# A nanobody against a YdhG-like protein from Ekhidna

The starting design is a 119-residue nanobody (VHH) modelled against a YdhG-like domain-containing protein from Ekhidna. It sits across a helix near the target's C-terminus and a neighbouring stretch of chain, using its framework as well as its CDR loops.

Starting design: EVQLVESGGGLVQAGGSLRLSCAASGFTVSSYVMYWYRQAPGKQRVVVAGISRRGSTRYSNSVKGRFTISRDNAKNTVYLQMNSLKPEDTAVYYCARISKRGGVATYHWGQGTQVTVSS

Target: MSTIQHFILGLDGQQKAIVSYLHHMMLEYDLIGKIRFKIPMYFQKSWVCYLNPIKNDGIELAFLNGYQLSNEQGILQAKNRKMVAGIDIFHVNEIPETAVREIINEALILDQIAKTKN

Folding the sequences together gives this model.
């Protein structure tokens, strides 16, 4: 049983349902999941995204370099963070799967390309 | 003024090829990571290819092996060679430059060029 599976077993209710669903989605990609800072984080060439429990029994799916993402789907929020942007999810049935998959694909392409220079 | 002007789109039969061009002005294309995005009818703009400052390339799984991003620094132009086209590739294709300023990405888009692939 992986350390992420142990993390999931320690959750209840909607947090457990959301993390279970999103973790299985992450496994469809070339991502390595590990527990970092007590939460599931996902790595390709660098750290791409993480699943963070939030208040009101929700989960934030957050992208570490979210500021690079186009946000064409309009669902990412920076929350006064300079680099990170994410989406708060409070029910597994409310996961916008098509939009989330598009964002993951964008993040992976940007991660594989060398750093954007300003 | 940063400008990106796409061209080369059109109507093509499935299995055919097109080459898109993105003429840039107001900046040097080799100084930035450049991308191609596309927007299919009723859908959001999504990335299909990227080229780094040093020429390293990456592709979405849906176009890998069929599309090739490249650039000509002397013409300040980015290209997308599209081979083995499928009806699913029908979209408006956009060239993009991404700049970071104060922790916020700014996307510079062209007007787009329509690609229509008939069966």
């Amino acid at each position: 049983m992986s350390t992420i599976q142990h993390f999931i077993l320690g959750l209840d209710g909607q947090q457990k349902a959301i993390v279970s669903y999103l973790h299985h989605m992450m496994l469809e990609y070339d991502l390595i999941g590990k527990i970092r800072f007590k939460i599931p984080m996902y790595f390709q060439k660098s750290w791409v995204c993480y699943l963070n429990p939030i208040k009101n029994d929700g989960i934030e799916l957050a992208f570490l370099n979210g500021y690079q993402l186009s946000n064409e789907q309009g669902i990412l929020q920076a929350k006064n963070r300079k680099m990170v942007a994410g989406i708060d999810i409070f029910h597994v049935n409310e996961i916008p799967e098509t939009a989330v998959r598009e964002i993951i694909n964008e993040a992976l392409i940007l991660d594989q390309i060398a750093k954007t220079k300003n | 003024e940063v400008q990106l002007v796409e061209s080369g789109g059109g109507l093509v039969q499935a299995g055919g090829s097109l080459r898109l061009s993105c003429a840039a002005s107001g900046f040097t294309v080799s100084s930035y990571v450049m991308y191609w995005y596309r927007q299919a009818p009723g859908k959001q703009r999504v990335v299909v290819a990227g080229i780094s400052r040093r020429g390293s390339t990456r592709y979405s799984n849906s176009v890998k092996g069929r599309f090739t991003i490249s650039r000509d620094n002397a013409k300040n132009t980015v290209y997308l060679q599209m081979n083995s086209l499928k009806p699913e590739d029908t979209a408006v294709y956009y060239c993009a430059r991404i700049s970071k300023r104060g922790g916020v990405a700014t996307y510079h888009w062209g007007q787009g060029t329509q690609v229509t692939v008939s069966s």

All structures and outcomes here come from comparing computed predictions; none is measured. Numbering is sequential along each chain and follows no antibody scheme.

Along the helix, binder Val33, Tyr35, Val47 and Arg58 cover a hydrophobic patch of target Ile109, Leu110 and Ile113, while binder Tyr37 hydrogen-bonds to target Glu106. CDR3 lies along target residues Tyr67 to Ser70, and framework Arg45 forms a salt bridge with target Glu72. Each mutant is made from, and compared with, the best design so far, called the incumbent.

## CDR1 and CDR2 on the target helix

Q: Does V33T bind better or worse than the starting design?

A: Worse; predicted binding drops. Binder Val33 in CDR1 rests against target Ile113, and the mutant cannot be placed with confidence. Threonine keeps valine's shape but swaps a methyl for a hydroxyl, which may cost packing without finding a polar partner. Val33 stays.

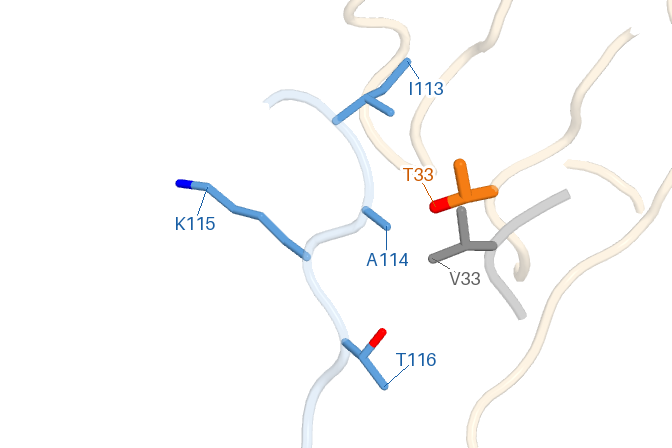
V33T beside target Ile113 and Ala114, with the old side chain gray, the new one orange and target residues blue. Only one of the repeated predictions is pictured each time, with dashes for its possible hydrogen bonds; the text goes by what most predictions agree on, which may be fewer bonds.

Q: Might R58S be expected to bind more poorly?

A: No; it is predicted to bind better. Binder Arg58 in CDR2 lies against target Gln112 and Ile113, whereas serine meets Ile109 and Gln112. The shorter, uncharged side chain may let the loop settle more easily. The gain comes even though binder Tyr107 loses its hydrogen bond to target Glu106 and binder Arg54 nears the similarly charged target Lys115. R58S is carried forward.

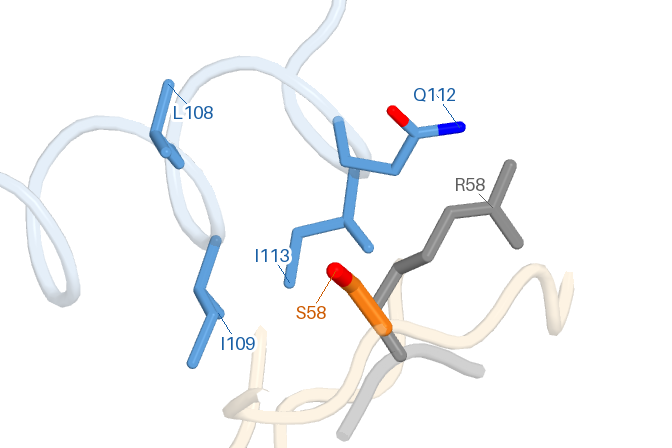
R58S with target Ile109, Gln112 and Ile113.

Q: Does G50M compromise binding relative to the incumbent?

A: Yes, severely, according to the prediction. Binder Gly50 only grazes target Ile109 and Ile113, and with methionine no reliable complex emerges. Having no side chain here probably leaves room for the helix. Gly50 stays.

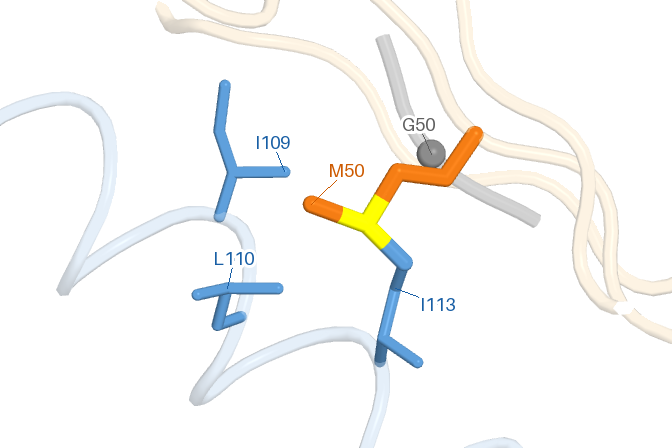
G50M with target Ile109, Leu110 and Ile113.

Q: Is S58W a better or worse binder than the incumbent?

A: Far worse; predicted binding falls sharply. Binder Ser58 fits against target Ile109 and Gln112, while the mutant has no dependable placement. A rigid indole ring is plausibly too bulky for this spot. Ser58 stays.

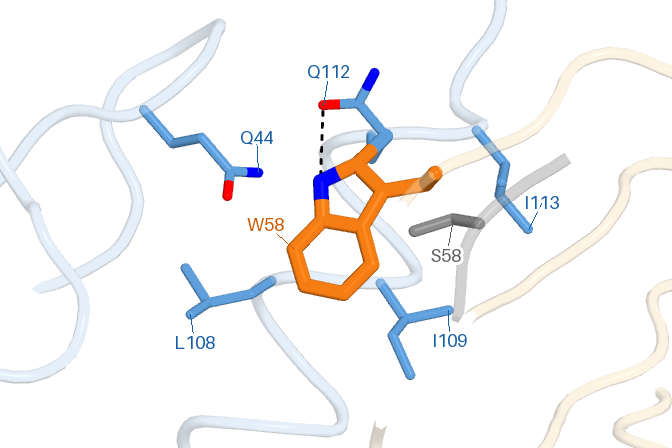
S58W with target Ile109, Gln112 and Ile113.

## CDR3 and the neighbouring loops

Q: Should we expect poorer binding from Y107T?

A: Yes, much poorer binding is expected. Binder Tyr107 hydrogen-bonds to the backbone of target Gln68 and Ser70 and lies against Leu69 and Ser70. Threonine keeps no lasting contact, presumably because it is too short to reach. Tyr107 stays.

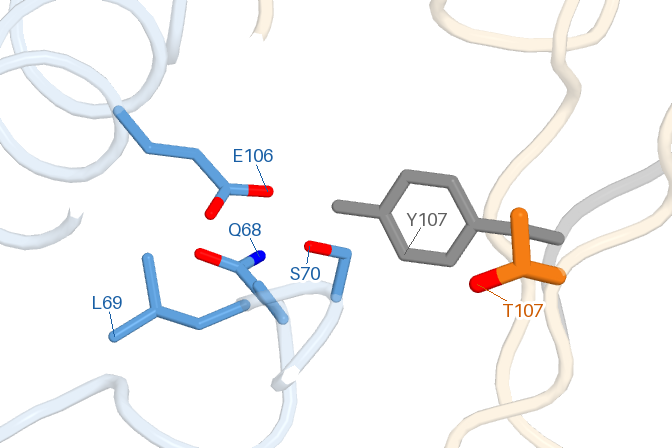
Y107T with target Gln68, Leu69 and Ser70.

Q: Do V33E, G103W and Y107H together compromise binding?

A: No, they bring a large predicted improvement. Binder Glu33 keeps valine's contact with target Ile113 and extends to Ala114. Where Gly103 only skimmed the target, Trp103 lies against its Tyr67, Lys82, Met83 and Lys117. Binder His107 still bonds to the target's Gln68 backbone and touches Ser70, but gives up the Ser70 hydrogen bond and the Leu69 contact.

Binder Tyr35, Ser58 and Ile98 also gain contacts with target Ile109, Ile113 and Leu110, respectively, and binder Arg54 is no longer near target Lys115. This mutant alone cannot show which mutation matters. All three are carried forward.

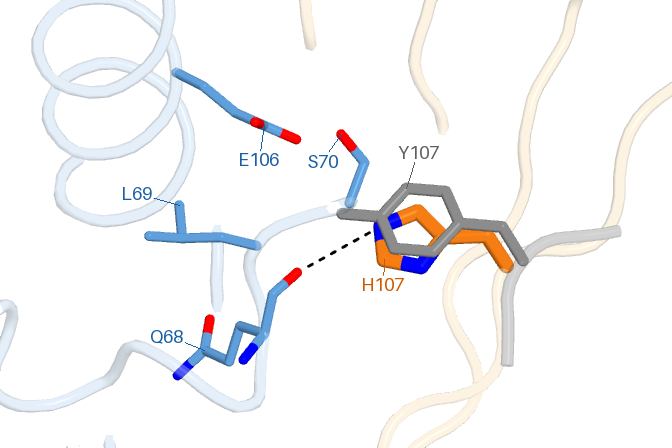
Y107H with target Gln68, Leu69 and Ser70.

Q: Does R53S bind better or worse than the incumbent?

A: Neither; predicted binding is about the same. Binder Arg53 sits near target Lys115, positive beside positive, and serine makes no steady contact. Any repulsion relieved is apparently minor. Arg53 stays.

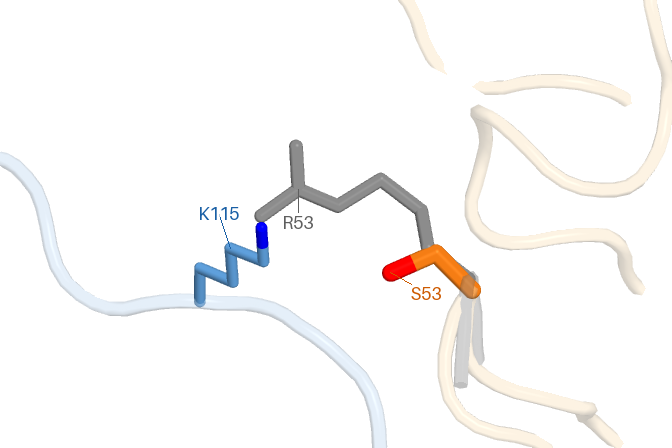
R53S with target Lys115.

Q: Might the mutant with E33V, S58R and A105V bind more poorly?

A: Yes, far poorer binding is expected. In the incumbent, Glu33 and Ser58 lie along the target helix and Ala105 touches target Tyr67. The mutant cannot be positioned reliably. Arginine has already fared worse than serine at 58, but the blame cannot be divided among the three mutations. None is kept.

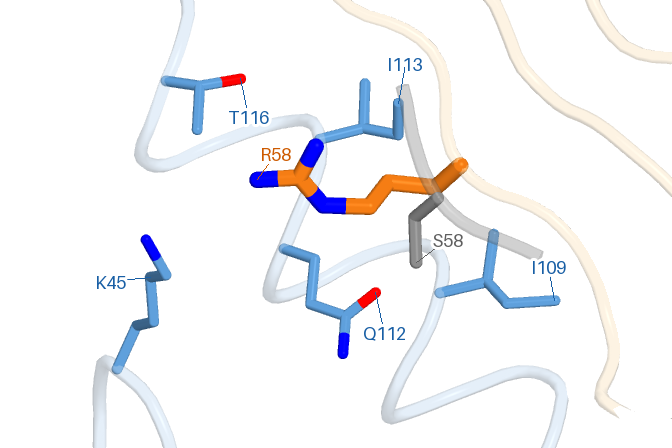
S58R with target Ile109, Gln112 and Ile113.

Q: Does S58E compromise binding?

A: No, it is predicted to match the incumbent. Glutamate meets target Ile109, Gln112 and Ile113 just as serine does. Binder position 58 therefore need not be tiny, and the trouble with arginine and tryptophan may be their greater size or, for arginine, positive charge. Ser58 stays.

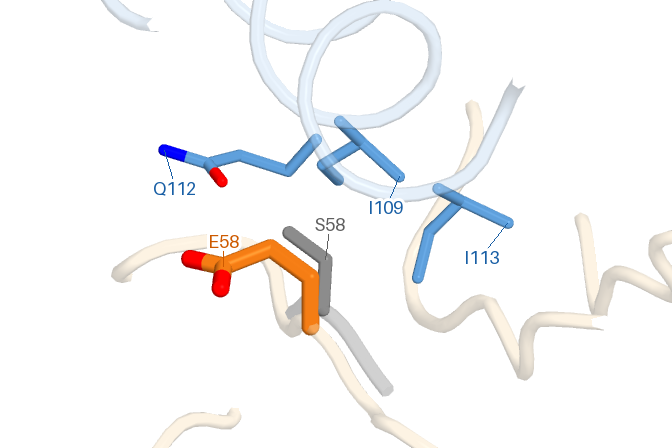
S58E with target Ile109, Gln112 and Ile113.

Q: Is binding better or worse with E33V, W103G and H107E?

A: Far worse, by prediction, and no trustworthy complex forms in the model. The mutations alter the binder's contacts with target Ile113 and Ala114, the Tyr67 and Lys82 surface, and the Gln68 backbone all at once, so no single cause stands out. The incumbent is unchanged.

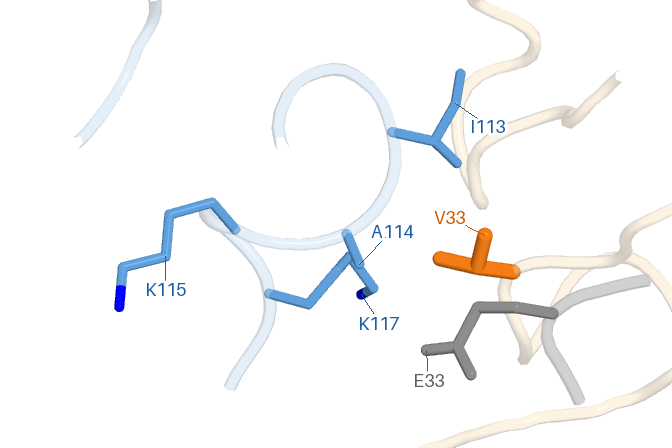
E33V with target Ile113, Ala114, Lys115 and Lys117.

Q: Might W103G alone be expected to bind more poorly?

A: No; predicted binding is similar. Binder Trp103 covers target Tyr67, Lys82, Met83 and Lys117, while glycine merely brushes Tyr67 and Lys82. Binder Lys100 gains a hydrogen bond to target Gln68, and binder Ser58 loses touch with target Ile109. Trp103 stays, though its broad contact seems to add little.

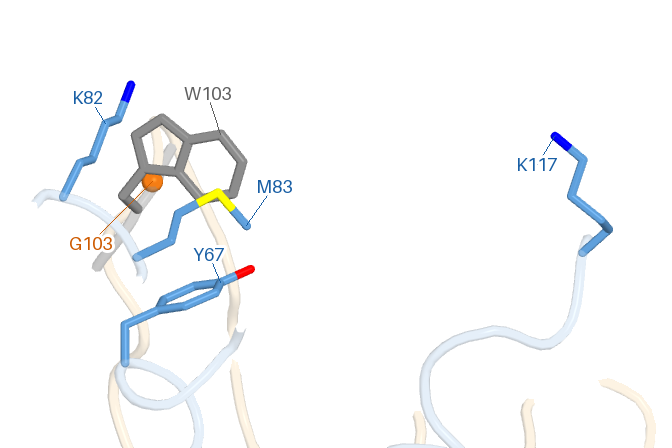
W103G with target Tyr67, Lys82, Met83 and Lys117.

## The hydrophobic patch and its rim

Q: Do E33L, Y35H and R53I compromise binding?

A: Yes, a large loss is predicted. Binder Tyr35 spans target Ile109, Leu110 and Ile113, with binder Glu33 at the helix end and Arg53 near target Lys115. The mutant's placement is uncertain. A smaller, more polar histidine may cover the patch poorly, and losing glutamate may also hurt, but neither effect is isolated. None is kept.

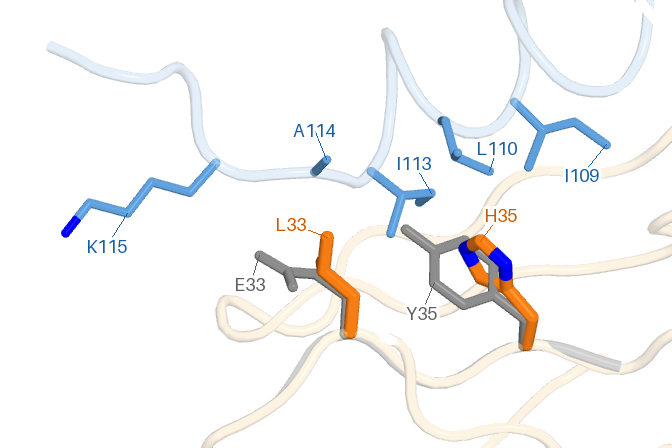
E33L and Y35H laid onto the incumbent's pose, with target Ile109, Leu110, Ile113 and Ala114.

Q: How does the mutant with E33V, T57M and K100I fare against the incumbent?

A: Far worse; computed binding drops steeply. Binder Val33 holds target Ile113 but misses Ala114. Binder Met57 grazes target Ile113 as threonine did, and Ile100 rests on target Gln68 as lysine did. Binder Gln44, Ile98 and Trp103 lose contact with target Gln73, Leu110 and Lys117, respectively. Losing Glu33 again accompanies a large drop, which is suggestive without being proof. The incumbent stands.

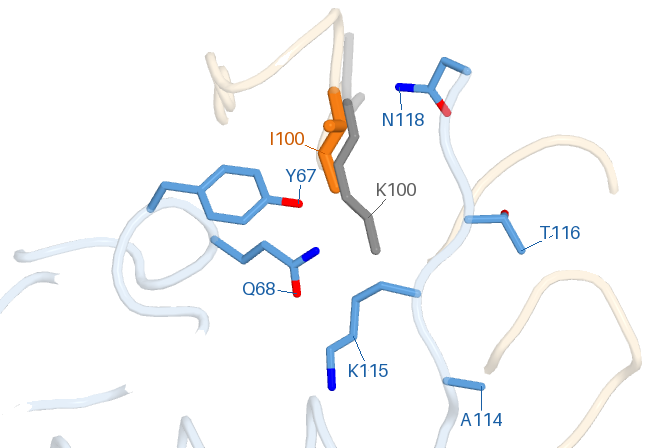
K100I with target Tyr67 and Gln68.

Q: Should Y59W be expected to bind more poorly?

A: No; similar binding is expected. Either ring at binder position 59 only skims target Ile109, which probably explains why extra bulk is tolerated. Binder Lys100 gains a hydrogen bond to target Gln68, while binder Ser58 slips off target Ile109. Tyr59 stays.

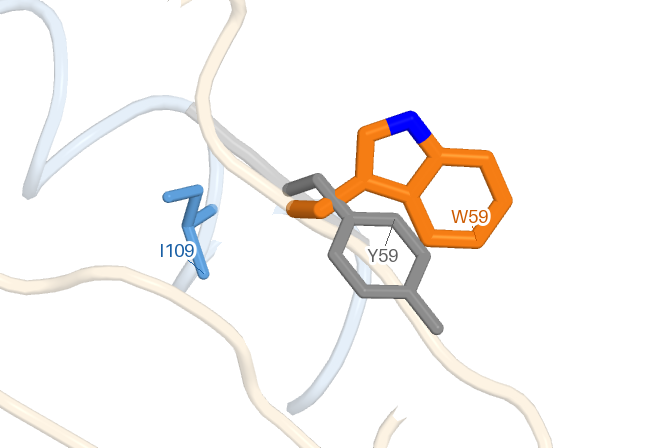
Y59W with target Ile109.

## CDR3 along target Tyr67 to Ser70

Q: Does V104L compromise binding?

A: No, the prediction matches the incumbent's. Valine and leucine at binder position 104 both make only glancing contact with target Tyr67, so the added carbon seems to have little to act on. Val104 stays.

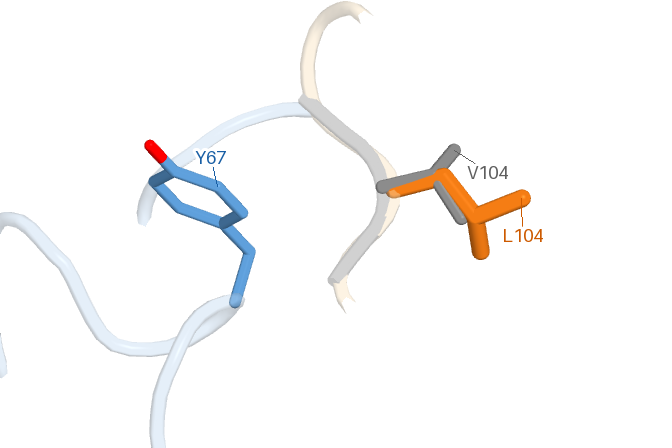
V104L with target Tyr67.

Q: Does H107Y bind better or worse than the incumbent?

A: Better; predicted binding improves. Binder His107 bonds to the backbone of target Gln68 and touches Ser70. Tyrosine bonds to the Ser70 backbone as well and lies along Gln68, Leu69 and Ser70, probably thanks to its longer reach and hydroxyl. Binder Lys100 and Ala105 gain a hydrogen bond and packing, respectively, with target Gln68, although binder Gln44 leaves target Glu72 and Trp103 leaves target Lys117. H107Y is kept.

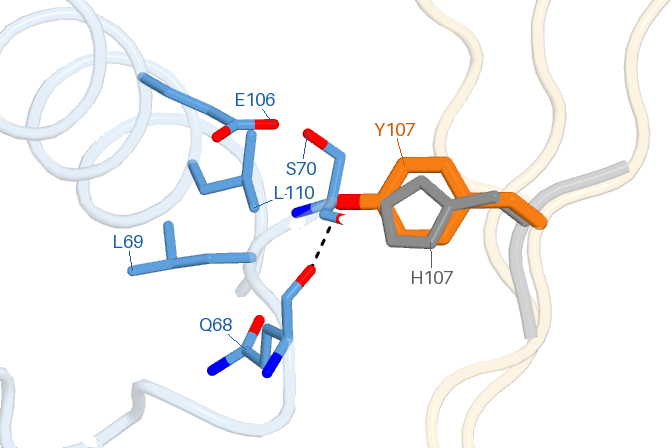
H107Y with target Gln68, Leu69 and Ser70.

## The whole interface

The best design overall carries V33E, R58S and G103W. Its interface is modelled with confidence, and it is predicted to bind far better than the start.

Final design: EVQLVESGGGLVQAGGSLRLSCAASGFTVSSYEMYWYRQAPGKQRVVVAGISRRGSTSYSNSVKGRFTISRDNAKNTVYLQMNSLKPEDTAVYYCARISKRGWVATYHWGQGTQVTVSS

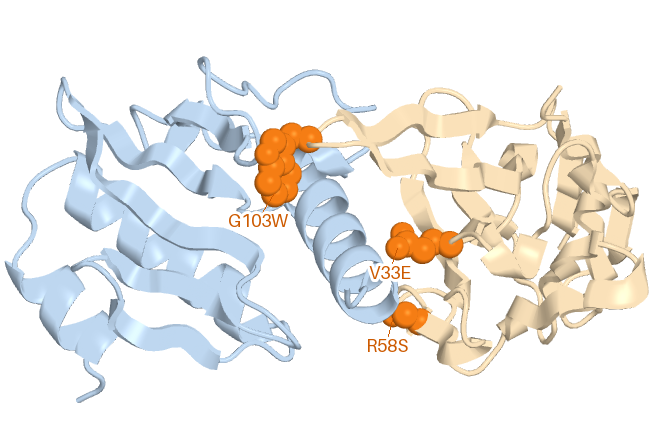
The final complex, with the target pale blue, the binder pale orange and the side chains that differ from the start as orange spheres.

The predictions favor a binder that covers the target's Ile109, Leu110 and Ile113 while hydrogen-bonding to its Gln68 and Ser70 backbone. For that backbone, binder position 107 does best with tyrosine; histidine is poorer and threonine much poorer.

On the helix, they favor glycine at binder position 50, serine or glutamate at 58, and probably tyrosine at 35 and glutamate at 33. Glu33 is never tested alone, but it is the likeliest source of the large gain, since reverting either companion mutation costs nothing. Its charge may suit nearby target Lys115 and Lys117, though no salt bridge is seen. The framework contacts of Tyr37 and Arg45 persist, untested by mutation.

Binder positions 53, 59, 103 and 104 tolerate the single changes tried. The predictions argue against methionine at 50, tryptophan or arginine at 58, threonine at 33 and a short side chain at 107.